Reading a nanobody interface on a RidA family protein

The surface this nanobody covers combines an exposed loop with neighbouring helices, and it is rich in arginine. It belongs to a RidA family protein from Pseudomonadota. All structures and outcomes here come from computer prediction, and none from experiment.

Target sequence: MSTVVRGGDFLFVRGLTAVDPQSGERVRGTTASETRQILTHLKQLLEAAGSSLERVVKVNVWLHSMLEAPNMNEVYARFFSDPPPARTVCGARLPDGVKVIIECTALA

Starting nanobody: EVQLLESGGGLVQPGGSLRLSCAASGRTVNFNYMAWFRQAPGKERELVSEINSGGTAYYADSVKGRFTISRDNSKNTLYLQMNSLKPEDTAVYYCNAFGEPRSSDLDYWGQGTLVTVSS

Co-folded model of the target and the binder:
Amino acid sequence: MSTVVRGGDFLFVRGLTAVDPQSGERVRGTTASETRQILTHLKQLLEAAGSSLERVVKVNVWLHSMLEAPNMNEVYARFFSDPPPARTVCGARLPDGVKVIIECTALA
Amino acid sequence: EVQLLESGGGLVQPGGSLRLSCAASGRTVNFNYMAWFRQAPGKERELVSEINSGGTAYYADSVKGRFTISRDNSKNTLYLQMNSLKPEDTAVYYCNAFGEPRSSDLDYWGQGTLVTVSS
């Protein structure tokens, strides 16, 4: 499965979970720590593809529980500045132990 | 370049104690968060505890009341005091430090230190 796919002027990043970027192994934690790990990995992926967090236009966030949205938002706000990308946040049944999945679309 | 170096791991009997240290070396970086993760054989790496620059700490339920995280900002050093150790605490313990997300000093990991709790 491709992690980043280019389509026209856009990069599409598949849903990311918290992983160690060097080993690819899953890392478990809190909603906040998973968000931090995911967005750190996203920044690295976009930069490797010639893009950046500032070029993200759409983000989808999937939470194990919508009660955790404030914990995710506290971290999320540190990664995106004004103007922030368009965003959807939804609750969903995620794989066991996973609290956050984040996907995005960025300009190439 | 910034490097994180863990120490203090070893073999200990159930009920025993260990103190882990993680020293940051190289260029000075102000870390917003420092954390301990652990990974047991065949399991996923998991957050054990984290502490922000102001001293507010979080603990996983499995270690609450037994482990204490602390940091010395003047030495840029993180500690984990582990008491009442159990066989299920056996793992490689990793130091993680996290800077400002919009800067180049974002995320650092140590190489890990092994803790074995065995009778």

Numbering runs sequentially along each chain, without an antibody scheme. The target's loop includes D20 and E25 through T30, and its helices present R36, Q37, T40, K43, R78 and F79. The binder meets the loop mostly with its framework and the helices with its complementarity-determining regions (CDRs). Each variant makes one swap in the binder and is compared with the working design, the best so far.

Problem. Binder P101, in CDR3, rests against target R78 and F79. Is the P101D variant predicted to bind better or worse than the starting design?

Solution. Worse; predicted binding drops, and the swap is discarded. The variant cannot be placed reliably on the target, so its contacts are unknown. Aspartate might seem a natural partner for R78, but proline probably supplies a nonpolar surface and a fixed backbone turn that it cannot replace.

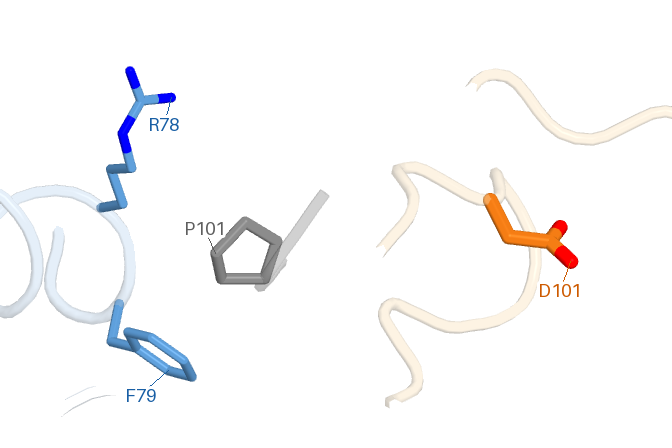
P101D laid onto the earlier design's pose near target R78 and F79, with the old side chain gray, the new one orange and target residues blue. Throughout, dashed lines are the polar contacts of just the one model drawn; some don't hold up in repeat predictions, and the text doesn't count them.

Problem. Binder N32, in CDR1, only grazes target R78. Is predicted binding gained or reduced with N32D?

Solution. Gained, and D32 enters the working design. It forms a salt bridge with R78, plausibly helping by adding a complementary charge with little change in size. Other contacts shift too: binder N96 gains a hydrogen bond to target Q37 and binder F98 reaches target T40, while binder E46 loses its salt bridge with target R28 and binder L106 leaves target F79.

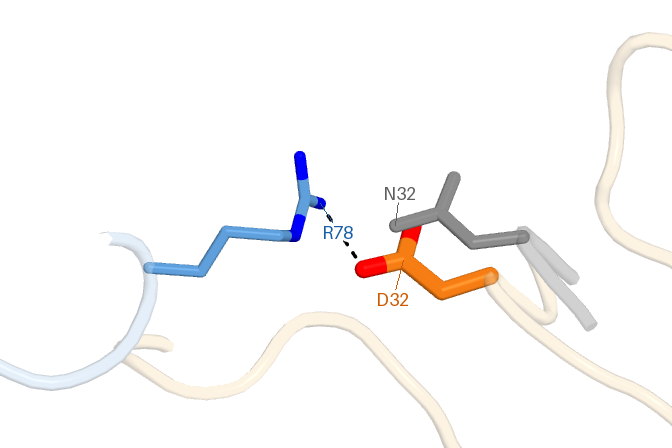
N32D beside target R78.

Problem. Binder S103, in CDR3, makes a backbone hydrogen bond to target K43. Say whether S103P raises predicted binding.

Solution. It doesn't; it lowers it sharply, and serine stays. No dependable bound arrangement emerges. Proline restricts the backbone and lacks an amide hydrogen, so it may be incompatible with the shape this part of CDR3 needs.

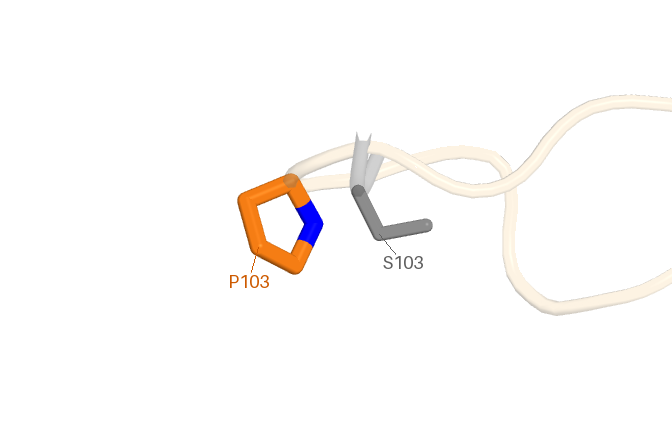
S103P, with no target residue close enough to be drawn.

Problem. Binder D107, in CDR3, lies against target T40. What's the verdict on D107L?

Solution. Favourable: predicted binding improves, and L107 is carried forward. Leucine contacts both Q37 and T40 on the target helix. Binder F98 trades target T40 for F79, and the hydrogen bonds from binder N96 and S103 disappear. Leucine likely covers these uncharged side chains without the cost of stripping water from a carboxylate.

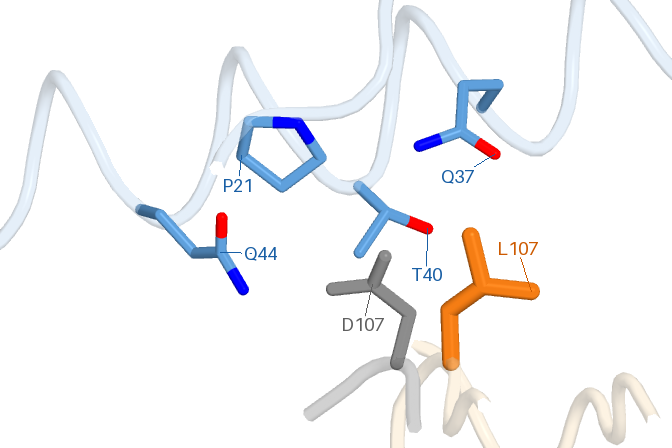
D107L among target P21, Q37, T40 and Q44.

Problem. Binder D32 lies against target R78 and forms a salt bridge with it. Sort D32Y by its predicted effect: stronger binder, weaker binder, or no change.

Solution. Weaker binder in the model, so D32 remains. Tyrosine finds no lasting contact with the target, and a salt bridge between binder E100 and R78 also goes. The large ring may fit poorly here and disturb its neighbours, so the missing charge need not be the explanation.

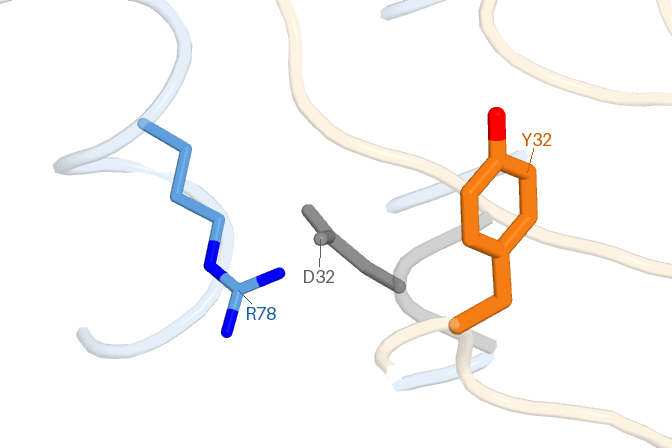
D32Y near target R78.

Problem. Binder G99, in CDR3, just brushes target R78. Should the G99N variant be expected to bind worse than the working design?

Solution. Yes, it is predicted to be worse, and glycine stays. Asparagine makes no consistent target contact. The contacts say little about why, though the loop may need glycine's small size or its freedom to adopt unusual backbone angles.

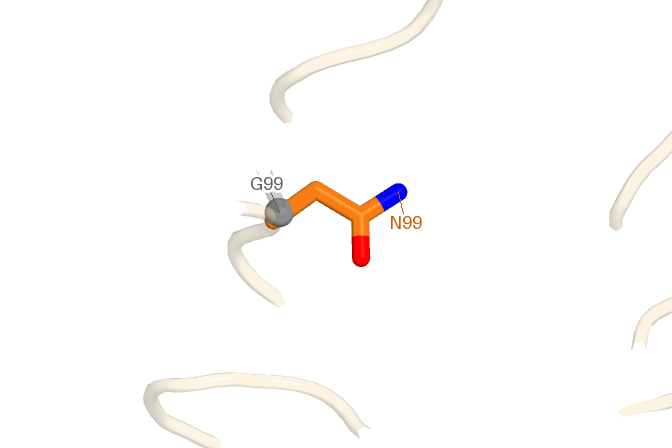
G99N, with no target residue near enough to show.

Problem. Binder D105, in CDR3, has no persistent contact with the target. Is the D105S variant predicted to bind better or worse than the working design?

Solution. Better; predicted binding improves, and S105 joins D32 and L107 in the working design. Serine has no persistent target contact either, so the contacts do not explain the gain. An indirect effect on the loop's shape or charge is possible.

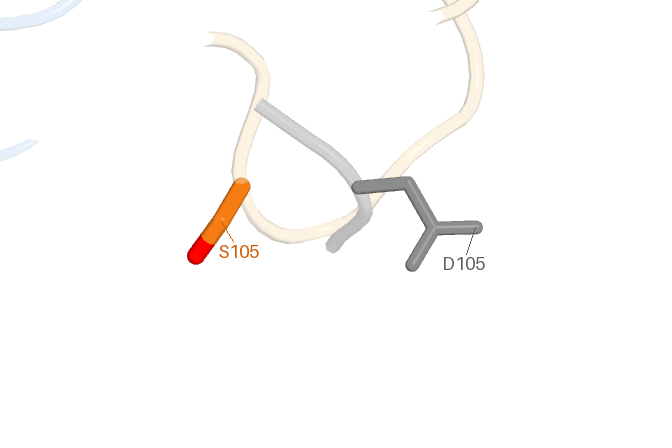
D105S, with no target residue within drawing range.

Problem. Binder N30, in CDR1, makes no regular contact with the target. Is predicted binding gained or reduced with N30R?

Solution. Neither; it's essentially unchanged, and N30 is retained. Arginine also stays clear of the target. This position probably faces solvent, where a long, charged side chain has room but no partner.

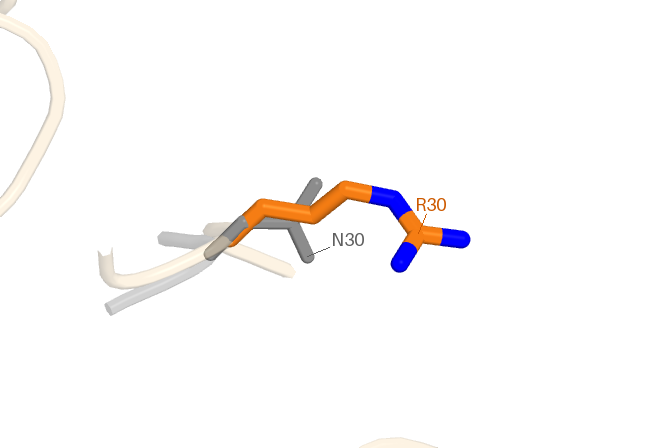
N30R, with no target residue close enough to appear.

Problem. Binder L107 sits against target Q37 and T40. Say whether L107D, which restores the original residue in a design now carrying S105, raises predicted binding.

Solution. It doesn't; it lowers it greatly, so leucine stays. Aspartate keeps T40 but loses Q37. Binder F98 and W109 lose target F79 and V27 respectively, although binder N96 and F98 pick up target Q37 and binder R45 presses closer to target D20. Both directions of this swap suggest that the spot suits a nonpolar side chain better than an acid.

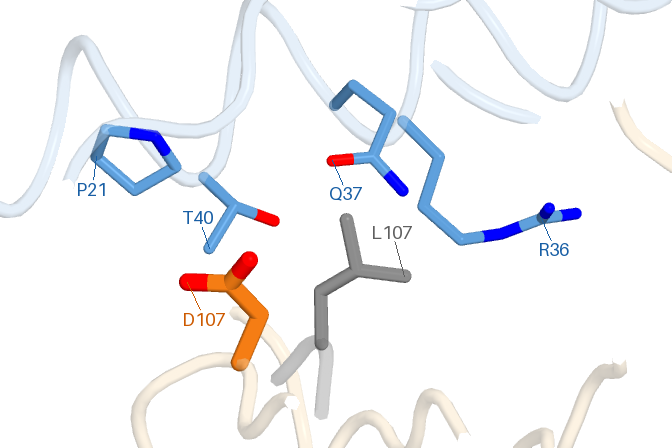
L107D among target P21, R36, Q37 and T40.

Problem. Binder F98, in CDR3, nestles against target R36 and F79. What's the verdict on F98R?

Solution. Strongly unfavourable, with much weaker predicted binding, and the swap is dropped. The model finds no trustworthy placement for the variant. An aromatic ring can lie against both an arginine and another ring. The swap probably sacrifices that fit while bringing a positive charge close to R36.

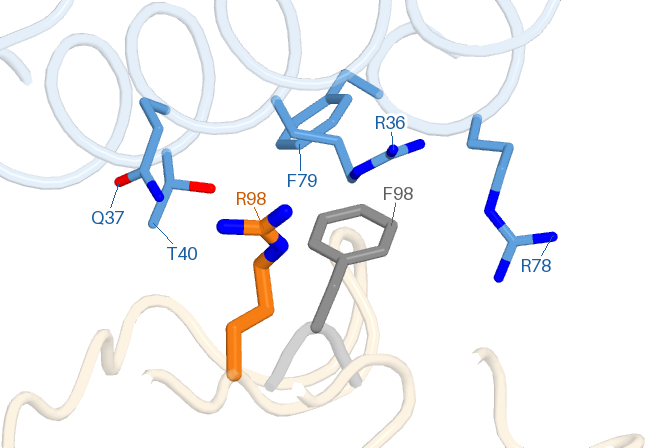
F98R among target R36, Q37, T40, R78 and F79.

Problem. Binder E50, in CDR2, forms a salt bridge with target R36. Sort E50L into one of three predicted bins: stronger binder, weaker binder, or no change.

Solution. Weaker binder, by a wide margin in the prediction, so E50 stays. How the variant would sit on the target is uncertain. Leucine cannot form a salt bridge, and it would likely leave R36 partly enclosed without its countercharge.

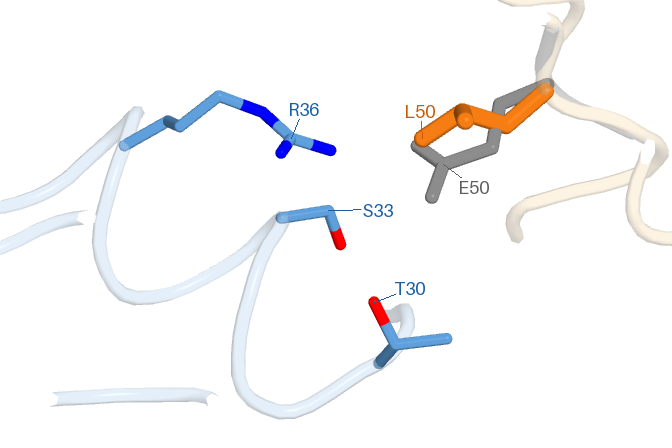
E50L laid onto the earlier design's pose, near target T30, S33 and R36.

Problem. Binder F98 still contacts target R36 and F79. Should the F98S variant be expected to bind worse than the working design?

Solution. Yes, the prediction is worse, and phenylalanine is kept. Serine hardly reaches R36 and loses F79. Binder R102 now lies against target R78 and F79, and binder N96 hydrogen-bonds to target Q37, without making up the loss. Serine's milder penalty than arginine's fits the idea that losing the ring is costly and adding positive charge costs more.

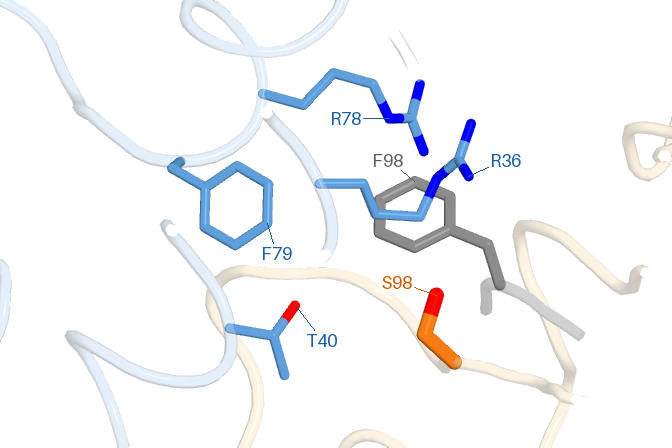
F98S near target R36, T40, R78 and F79.

Problem. Binder D32 holds a salt bridge with target R78. Is the D32A variant predicted to bind better or worse than the working design?

Solution. Neither, it's predicted to be about the same, and D32 remains. Alanine only skims R78, so the salt bridge appears dispensable in this design. Since alanine is tolerated and tyrosine is not, small size may matter more than charge. Aspartate's earlier gain over asparagine may therefore reflect more than the salt bridge.

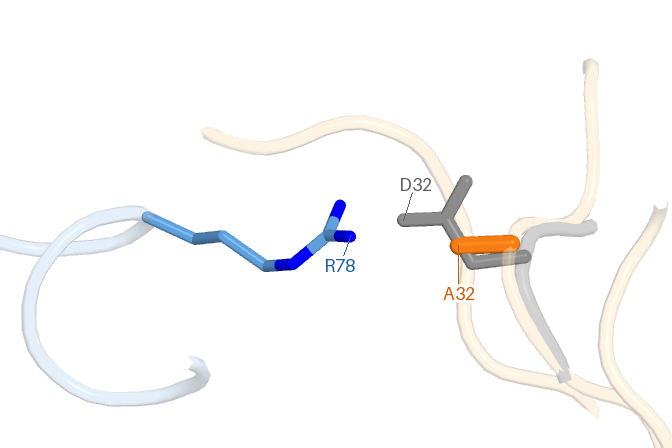
D32A beside target R78.

Problem. Binder S104, in CDR3, lightly touches target K43. Is predicted binding gained or reduced with S104G?

Solution. Neither; it's about level, and serine is retained. Glycine makes a backbone hydrogen bond to K43, and binder R45 adds a backbone bond to target R26, while binder P101 slips off target R78. These shifts may offset one another, and the serine side chain seems to contribute little.

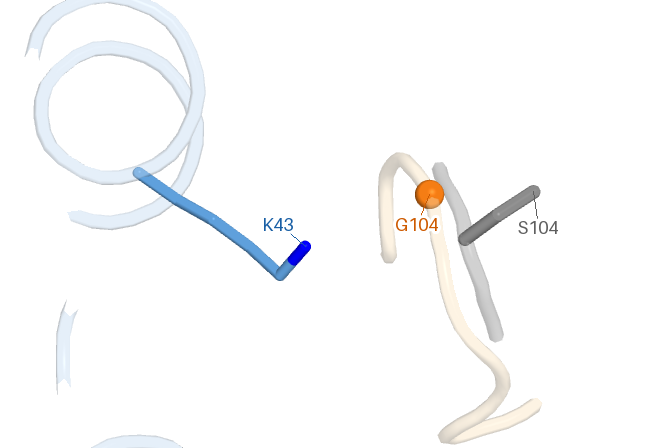
S104G beside target K43.

Problem. Binder L106, in CDR3, fits against target T40, K43 and F79. Say whether L106F raises predicted binding.

Solution. It doesn't; it lowers it, and leucine stays. Phenylalanine touches the same residues, so the contacts alone do not account for the drop. Its broad, rigid ring may match the space less well than leucine's branched chain.

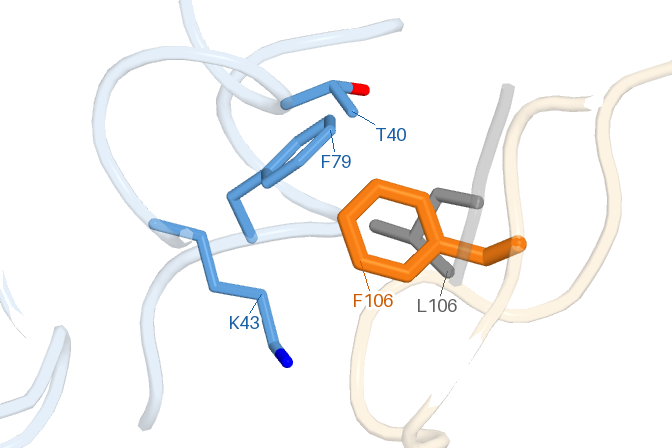
L106F against target T40, K43 and F79.

Problem. Binder Y33, in CDR1, leans on target R36. What's the verdict on Y33D?

Solution. Unfavourable, with weaker predicted binding, so tyrosine is kept. Aspartate still touches R36 and even forms salt bridges with R36 and R78. These may not repay the loss of the ring's broad surface and the cost of partly burying another acid near target E74.

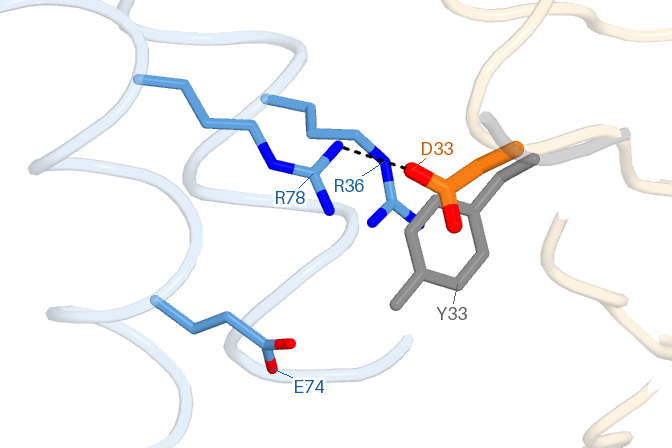
Y33D near target R36, E74 and R78.

The best design overall carries N32D, D105S and D107L. It is predicted to bind far better than the starting nanobody, though confidence in its modelled interface is only moderate.

Final nanobody: EVQLLESGGGLVQPGGSLRLSCAASGRTVNFDYMAWFRQAPGKERELVSEINSGGTAYYADSVKGRFTISRDNSKNTLYLQMNSLKPEDTAVYYCNAFGEPRSSSLLYWGQGTLVTVSS

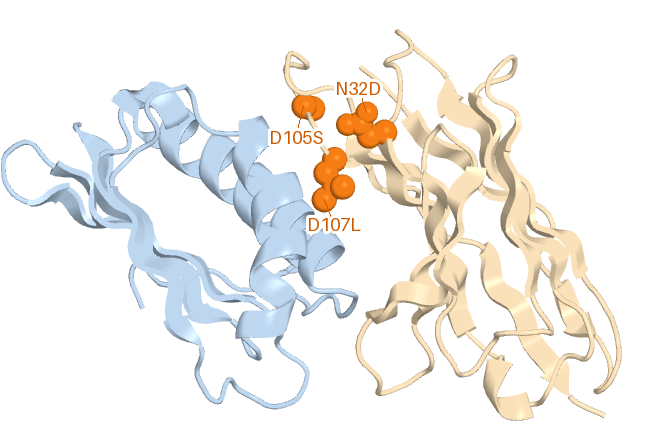
The whole final complex, with the target pale blue, the binder pale orange and the side chains that differ from the start as orange spheres.

On the target's loop, the predictions place binder F37 and W109 against target V27. Binder E44 pairs with target R26 and R28, binder R45 with target D20, and binder Q39 with target E25. The backbone of binder R45 and L47 bonds to target R28, and binder Y58 covers target T30. No swap tests these positions, so their individual importance is unknown.

On the helices, the predictions favor an acid at binder position 50 and aromatic rings at 33 and 98, all meeting target R36, with F98 also reaching target F79. They favor leucine at binder 106 and 107, covering target Q37, T40, K43 and F79. Near target R78 they prefer a small residue at binder 32, aspartate or alanine, and proline at 101. Glycine at 99 and serine at 105 are preferred for less clear reasons, while 30 and 104 tolerate the swaps tried.

The predictions disfavor proline at binder 103, aromatic bulk at 32 or 106, arginine or serine at 98, leucine at 50, and aspartate at 33, 101 or 107. Despite this target's many arginines, they favor keeping well-fitted rings and nonpolar side chains over trading them for more acids.